Scientist: The target is an HTH araC/xylS-type domain-containing protein from Marinomonas ushuaiensis: MSLMSNWLDATENKEVDNIKPESRRVYQFRDLMASDEVLTMSLSGISNQLGMSSATLQRNAHEHLNMSVTQFLRIRRLELAKKALYQDGVSIIDAALLAGYNHSSNFTTAFKRQFGVSPTEAYRLSM

The starting binder is a nanobody: QVQLQESGGGLVQPGGSLRLSCAASGRTSSFPVMGWFRQAPGKGREFVASIFRSSGRTDYTDSVKGRFTISRDNAKNTMYLQMNNLKPEDTATYYCARAYLPLPDSSRTGLIHWGQGTQVTVSS

Folding the sequences together gives this model.
């Protein structure tokens, strides 16, 4: 997952020599979007925490993530579900719930689209 | 894979204080949320407090707000619950927990890893 990896690499660079309000706000955006807590937040909650309008938030998402906030968070939750399958042997039903899916078939489709393998195959590879 | 060890429970008088600790070993990076639940006799296990490991953001059930404080020491892989102004209704077995998402949803049992529990008894 090269897009997500590139974003994570960029956010791990914590040295900021020039502190402008706009640069500081972009740094705060990147930091929040990489955090675990963002996975539980509404779009309005994210806007409020960053001090951004909805329009500004979506502009930052397209500029810095190349996708909407909603799609980014969907990918983040799928990554968490994959981690749970690989590292902790969480059931596929539980992984689907973690990723925000009520039905395993929808989760399986989204997971395979995102990672190229089914949840069953991912679980087996962790063994 | 994750082992959780609680300590700090005991008997205390109303108005007293206790500090619970929960040390974790094993693969803790899979569980970004940590917290405490409690179970009184004849009742189900109920949420008390939670903390996100990375950000430190906290949440509390209403009955303990202002009296209990959850904290963590990531270097020691340890979580704490400072309990002040204890009341008889706080009497329960307290369980530490690690989870993938915020802990009020205890129905997702496969997503929560539990400790063995420590008894807190508040009586005169």

Where does it sit?

Colleague: On a mostly helical site, where the target's L39, L80, A84, L97, L98 and loop residue V90 offer hydrophobic surface, alongside acidic D36, E37, D88 and D94. Numbering is sequential along each chain, without an antibody scheme. All the structures and binding effects here are computed, not measured.

Scientist: Is predicted binding enhanced by the binder's F52->I substitution in CDR2?

Colleague: No, diminished. F52 lies against the target's D36 and E37, whereas the isoleucine variant cannot be placed reliably. A flat ring may cover that surface better than a smaller, branched side chain.

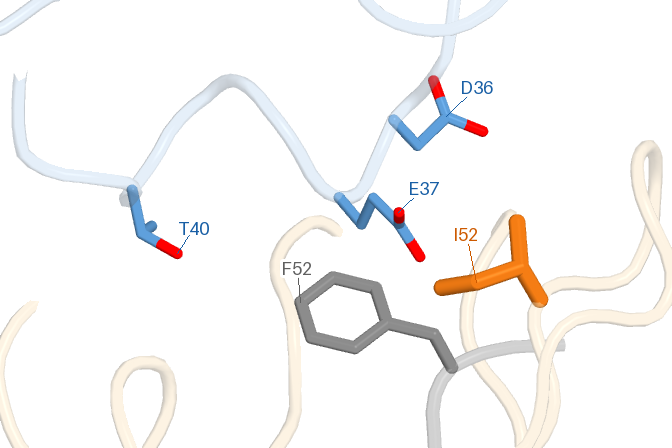
F52->I near the target's D36, E37 and T40, with the old side chain gray, the new one orange and target residues blue. Here and below, any dashes link polar atoms that lie close in one sampled model; only those that persist from model to model count as bonds in the text.

Scientist: If L111->A were made in CDR3, would predicted binding suffer?

Colleague: Yes, it would. L111 rests on the target's D94 and L98, and with alanine the binding position becomes uncertain. A methyl group is probably too short to supply the same hydrophobic contact.

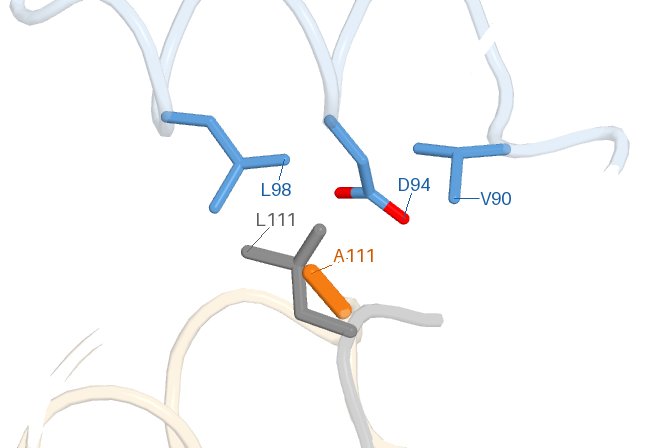
L111->A near the target's V90, D94 and L98.

Scientist: Gain, loss or no change from S54->D in CDR2?

Colleague: A predicted loss. S54 only grazes the target's D36, and the variant has no dependable placement. Aspartate would bring negative charge close to that acid, so repulsion is plausible.

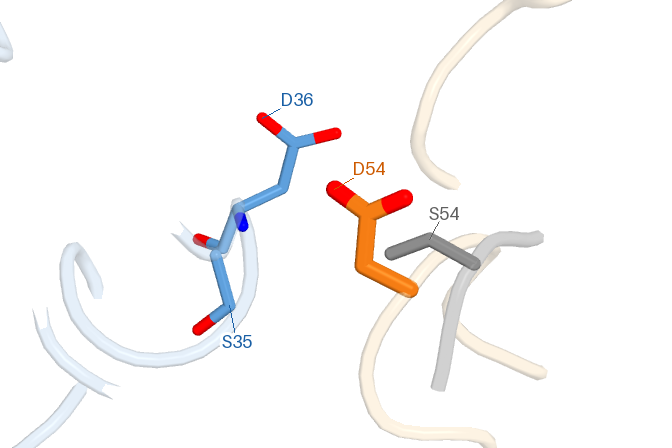
S54->D, with the variant laid onto the earlier design's pose, near the target's S35 and D36.

Scientist: Summarise the binding consequence of R108->I in CDR3.

Colleague: Reduced binding is expected. R108 leans on the target's L97, and with isoleucine the complex is uncertain. Although isoleucine is hydrophobic, it may lack the necessary reach, and it removes a positive charge near an acidic site. The starting design remains the running best.

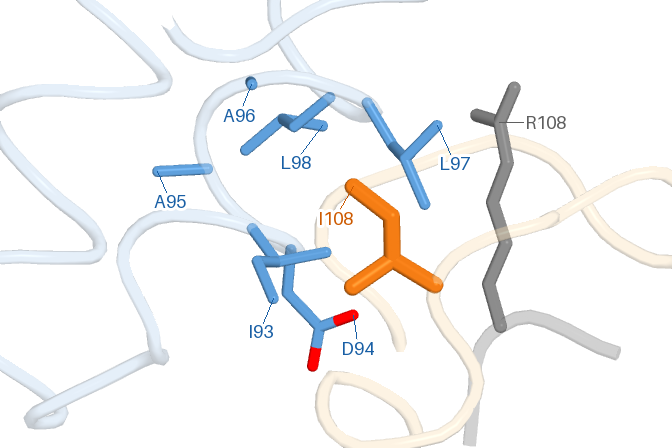
R108->I, with the variant laid onto the earlier design's pose, near the target's I93 through L98.

Scientist: Does P32->L in CDR1 enhance predicted binding?

Colleague: Yes, it does. Proline touches the target's D36, while leucine keeps that contact and also reaches L80, probably burying more hydrophobic surface. Elsewhere, the binder's G110 backbone gains a hydrogen bond to the target's D94, and R108 leaves L97. This variant becomes the running best.

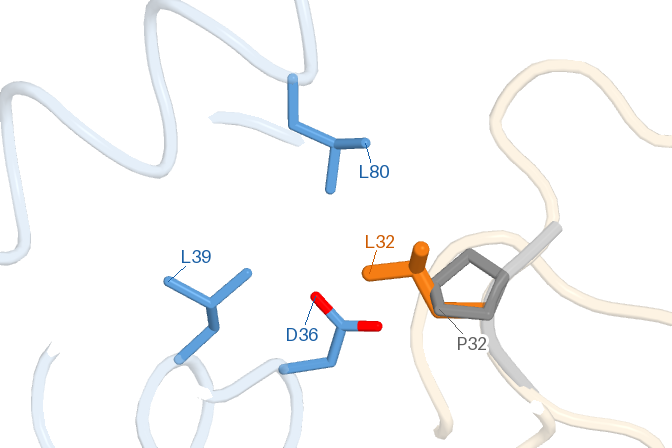
P32->L near the target's D36, L39 and L80.

Scientist: Would binding suffer with P102->H in CDR3?

Colleague: Yes, it is predicted to suffer. Histidine settles against the target's T40, which proline only brushes. However, the binder loses G110's hydrogen bond to D94 and L111's contact with L98. Proline may hold the loop in a shape that matters more than the local contact.

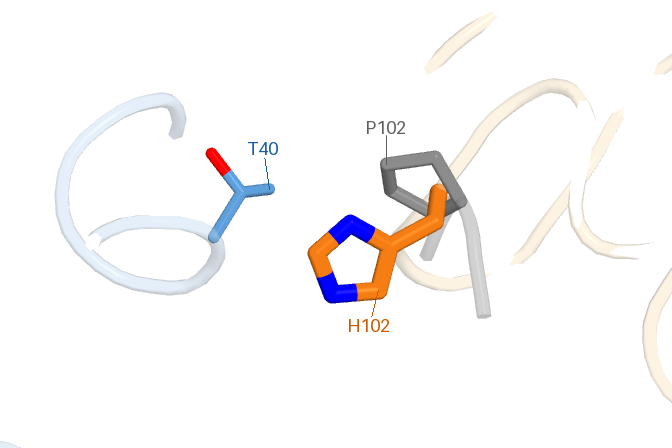
P102->H near the target's T40.

Scientist: Is R57->Y in CDR2 a gain, a loss or no change?

Colleague: A computed gain. Both side chains lie against the target's E37. Arginine forms a salt bridge there in the starting design but not in the running best, so a ring's broad face may serve better than the charge. The binder's L103 also gains contact with the target's L98, while Y100 packs less against D88. This variant is the new running best.

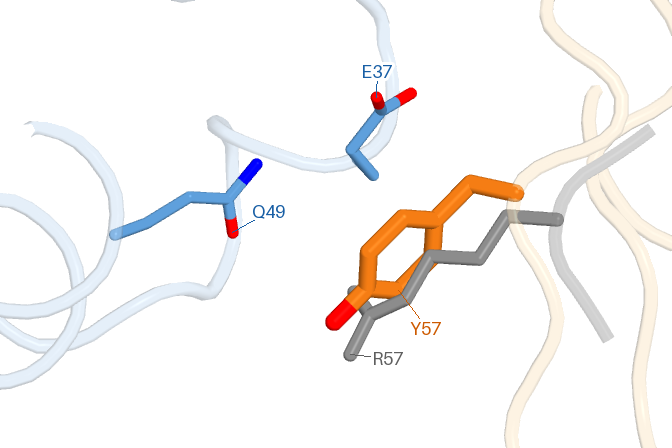
R57->Y near the target's E37 and Q49.

Scientist: What is the binding consequence of S106->D in CDR3?

Colleague: Reduced binding, as modelled. Serine skims the target's L97, aspartate makes no lasting contact, and the binder's L103 loses L97 too. A carboxylate is costly to strip of water, which may draw the loop away from this hydrophobic spot.

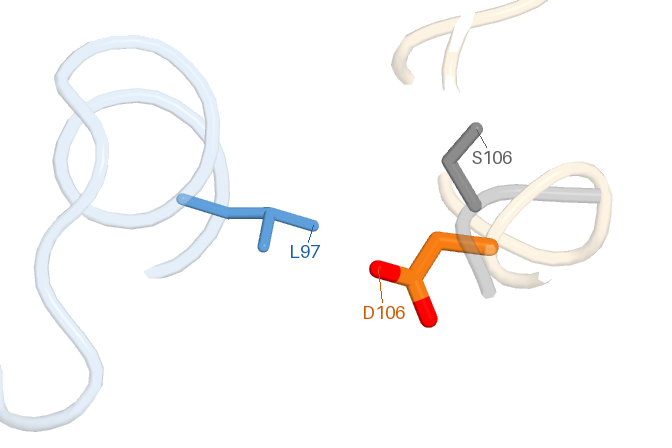
S106->D near the target's L97.

Scientist: Is predicted binding enhanced by A99->G in CDR3?

Colleague: No, greatly diminished. Neither residue holds a contact with the target, yet the binder's nearby L101 loses the target's L39, T40 and L80. Added packing of Y100 against D88 and P102 against T40 does not compensate. Glycine's flexibility may loosen the loop that positions L101.

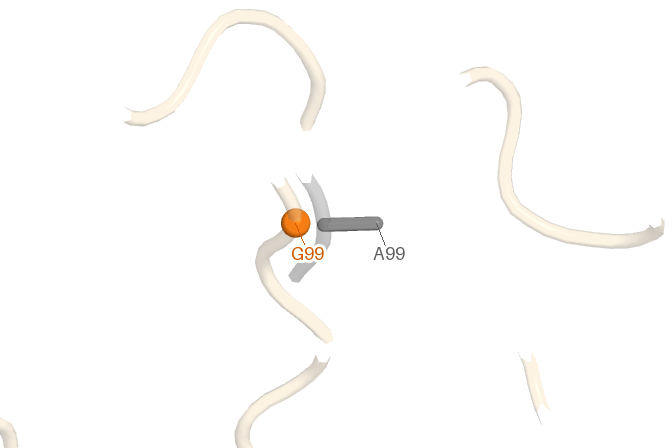
A99->G, with no target residue close enough to be drawn.

Scientist: If F52->E were made in CDR2, would binding suffer?

Colleague: Yes, a large drop is predicted. The ring's contacts with the target's D36 and E37 give way to an uncertain placement. Glutamate removes the aromatic surface and probably repels both acids, which could explain why it fares worse than isoleucine.

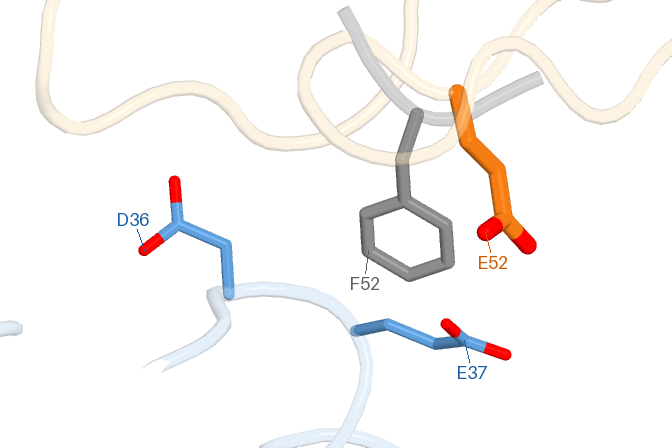
F52->E near the target's D36 and E37.

Scientist: Gain, loss or no change from Y57->K in CDR2?

Colleague: A predicted loss. Lysine touches the target's E37, as tyrosine does, but forms no salt bridge, and the binder's Y100 regains its packing against D88. With both arginine and lysine behind tyrosine, this position seems to favor a ring over a flexible positive chain.

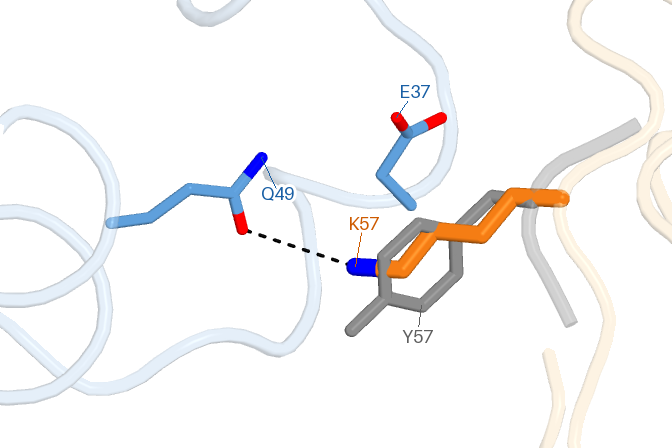
Y57->K near the target's E37 and Q49.

Scientist: Summarise the binding consequence of S30->N in CDR1.

Colleague: Enhanced binding is predicted. In the running best, serine hydrogen-bonds to the target's D88, whereas asparagine bonds to both Q87 and D88. Its longer side chain ends in an amide that can donate and accept hydrogen bonds, which likely suits this polar pair. The variant becomes the running best, carrying L32 and Y57 forward.

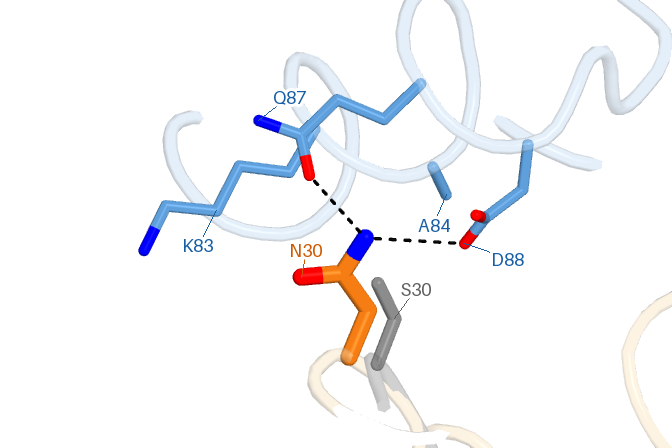
S30->N near the target's K83, A84, Q87 and D88.

Scientist: Does L32->P in CDR1 enhance predicted binding?

Colleague: No, it diminishes it sharply. Proline keeps the target's D36 but gives up L80. The binder's Y57 also loses E37, L101 loses R77 and L103 loses L98. Leucine here appears to help seat the other loops as well.

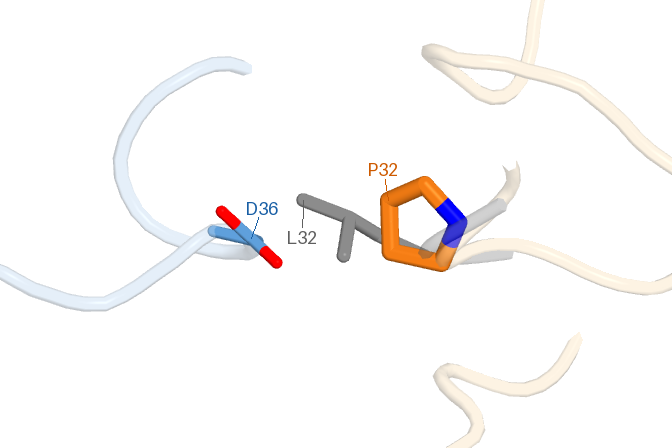
L32->P, with the old binder laid onto the new pose, near the target's D36.

Scientist: With N30 now in place, would binding suffer from A99->G?

Colleague: Yes, heavily, according to the prediction. Again neither residue has a stable target contact, but the binder's L101 loses the target's R77 and L103 loses L98. The particular losses differ from before, yet they also suggest that alanine supports the shape of CDR3.

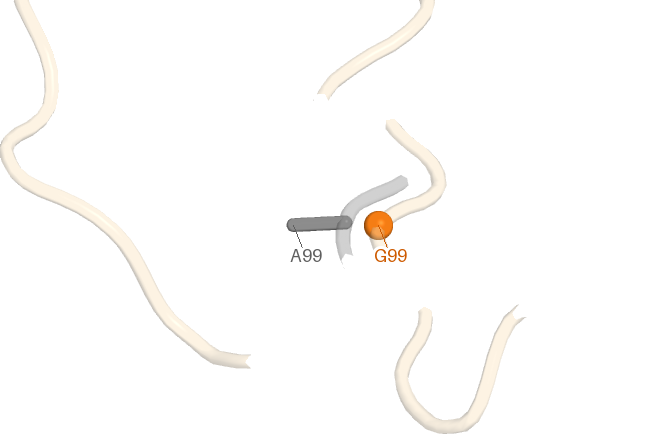
A99->G, with no target residue near enough to show.

Scientist: And F52->I on this running best: gain, loss or no change?

Colleague: A computed loss. Isoleucine touches the target's T40 instead of D36 and E37. The binder's L32 trades L80 for L39 and T40, and R27 gains contact with Q87, while S55 loses its hydrogen bond to E37 and Y57 loses its contact there. The phenylalanine ring seems to keep CDR2 seated against E37.

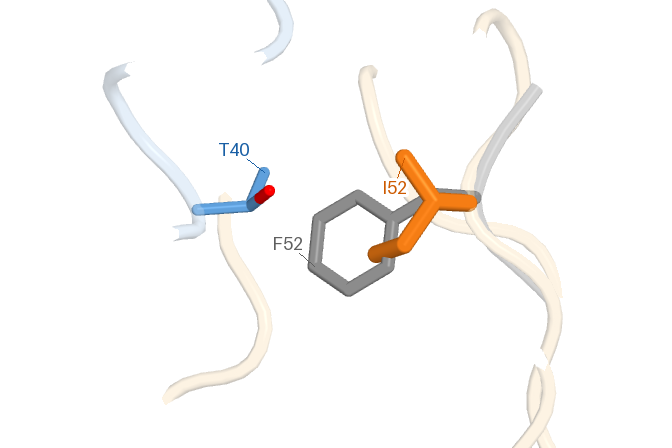
F52->I, with the old binder laid onto the new pose, near the target's T40.

Scientist: Which design is best overall?

Colleague: The one combining S30->N, P32->L and R57->Y. It has a confidently modelled interface and is predicted to bind far better than the start: QVQLQESGGGLVQPGGSLRLSCAASGRTSNFLVMGWFRQAPGKGREFVASIFRSSGYTDYTDSVKGRFTISRDNAKNTMYLQMNNLKPEDTATYYCARAYLPLPDSSRTGLIHWGQGTQVTVSS

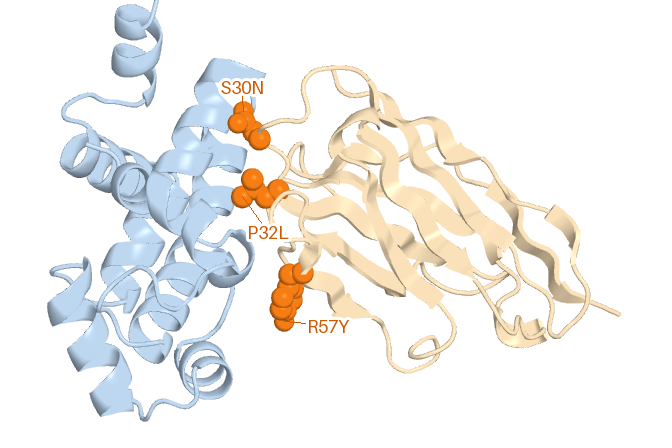
The whole final complex, with the target pale blue, the binder pale orange and side chains that differ from the start as orange spheres.

Scientist: So what does this target want from a binder?

Colleague: The predictions favor substantial hydrophobic side chains over the target's leucines. The binder's L32 reaches L80, Y100 and L101 cover L80 and L98, and L103 and L111 cover L97 and L98. Beside the target's D36 and E37, they favor aromatic rings at binder positions 52 and 57.

Polar contacts complete the modelled interface. The binder's N30 hydrogen-bonds to Q87 and D88, Y100 to D88, S55 to E37 and the G110 backbone to D94, while R27 forms a salt bridge with D88.

The predictions also favor keeping A99 and P102, probably for loop shape, and R108 over isoleucine. They disfavor acidic side chains at binder positions 52, 54 and 106, smaller ones at 32, 52 and 111, and a positive chain in place of the ring at 57.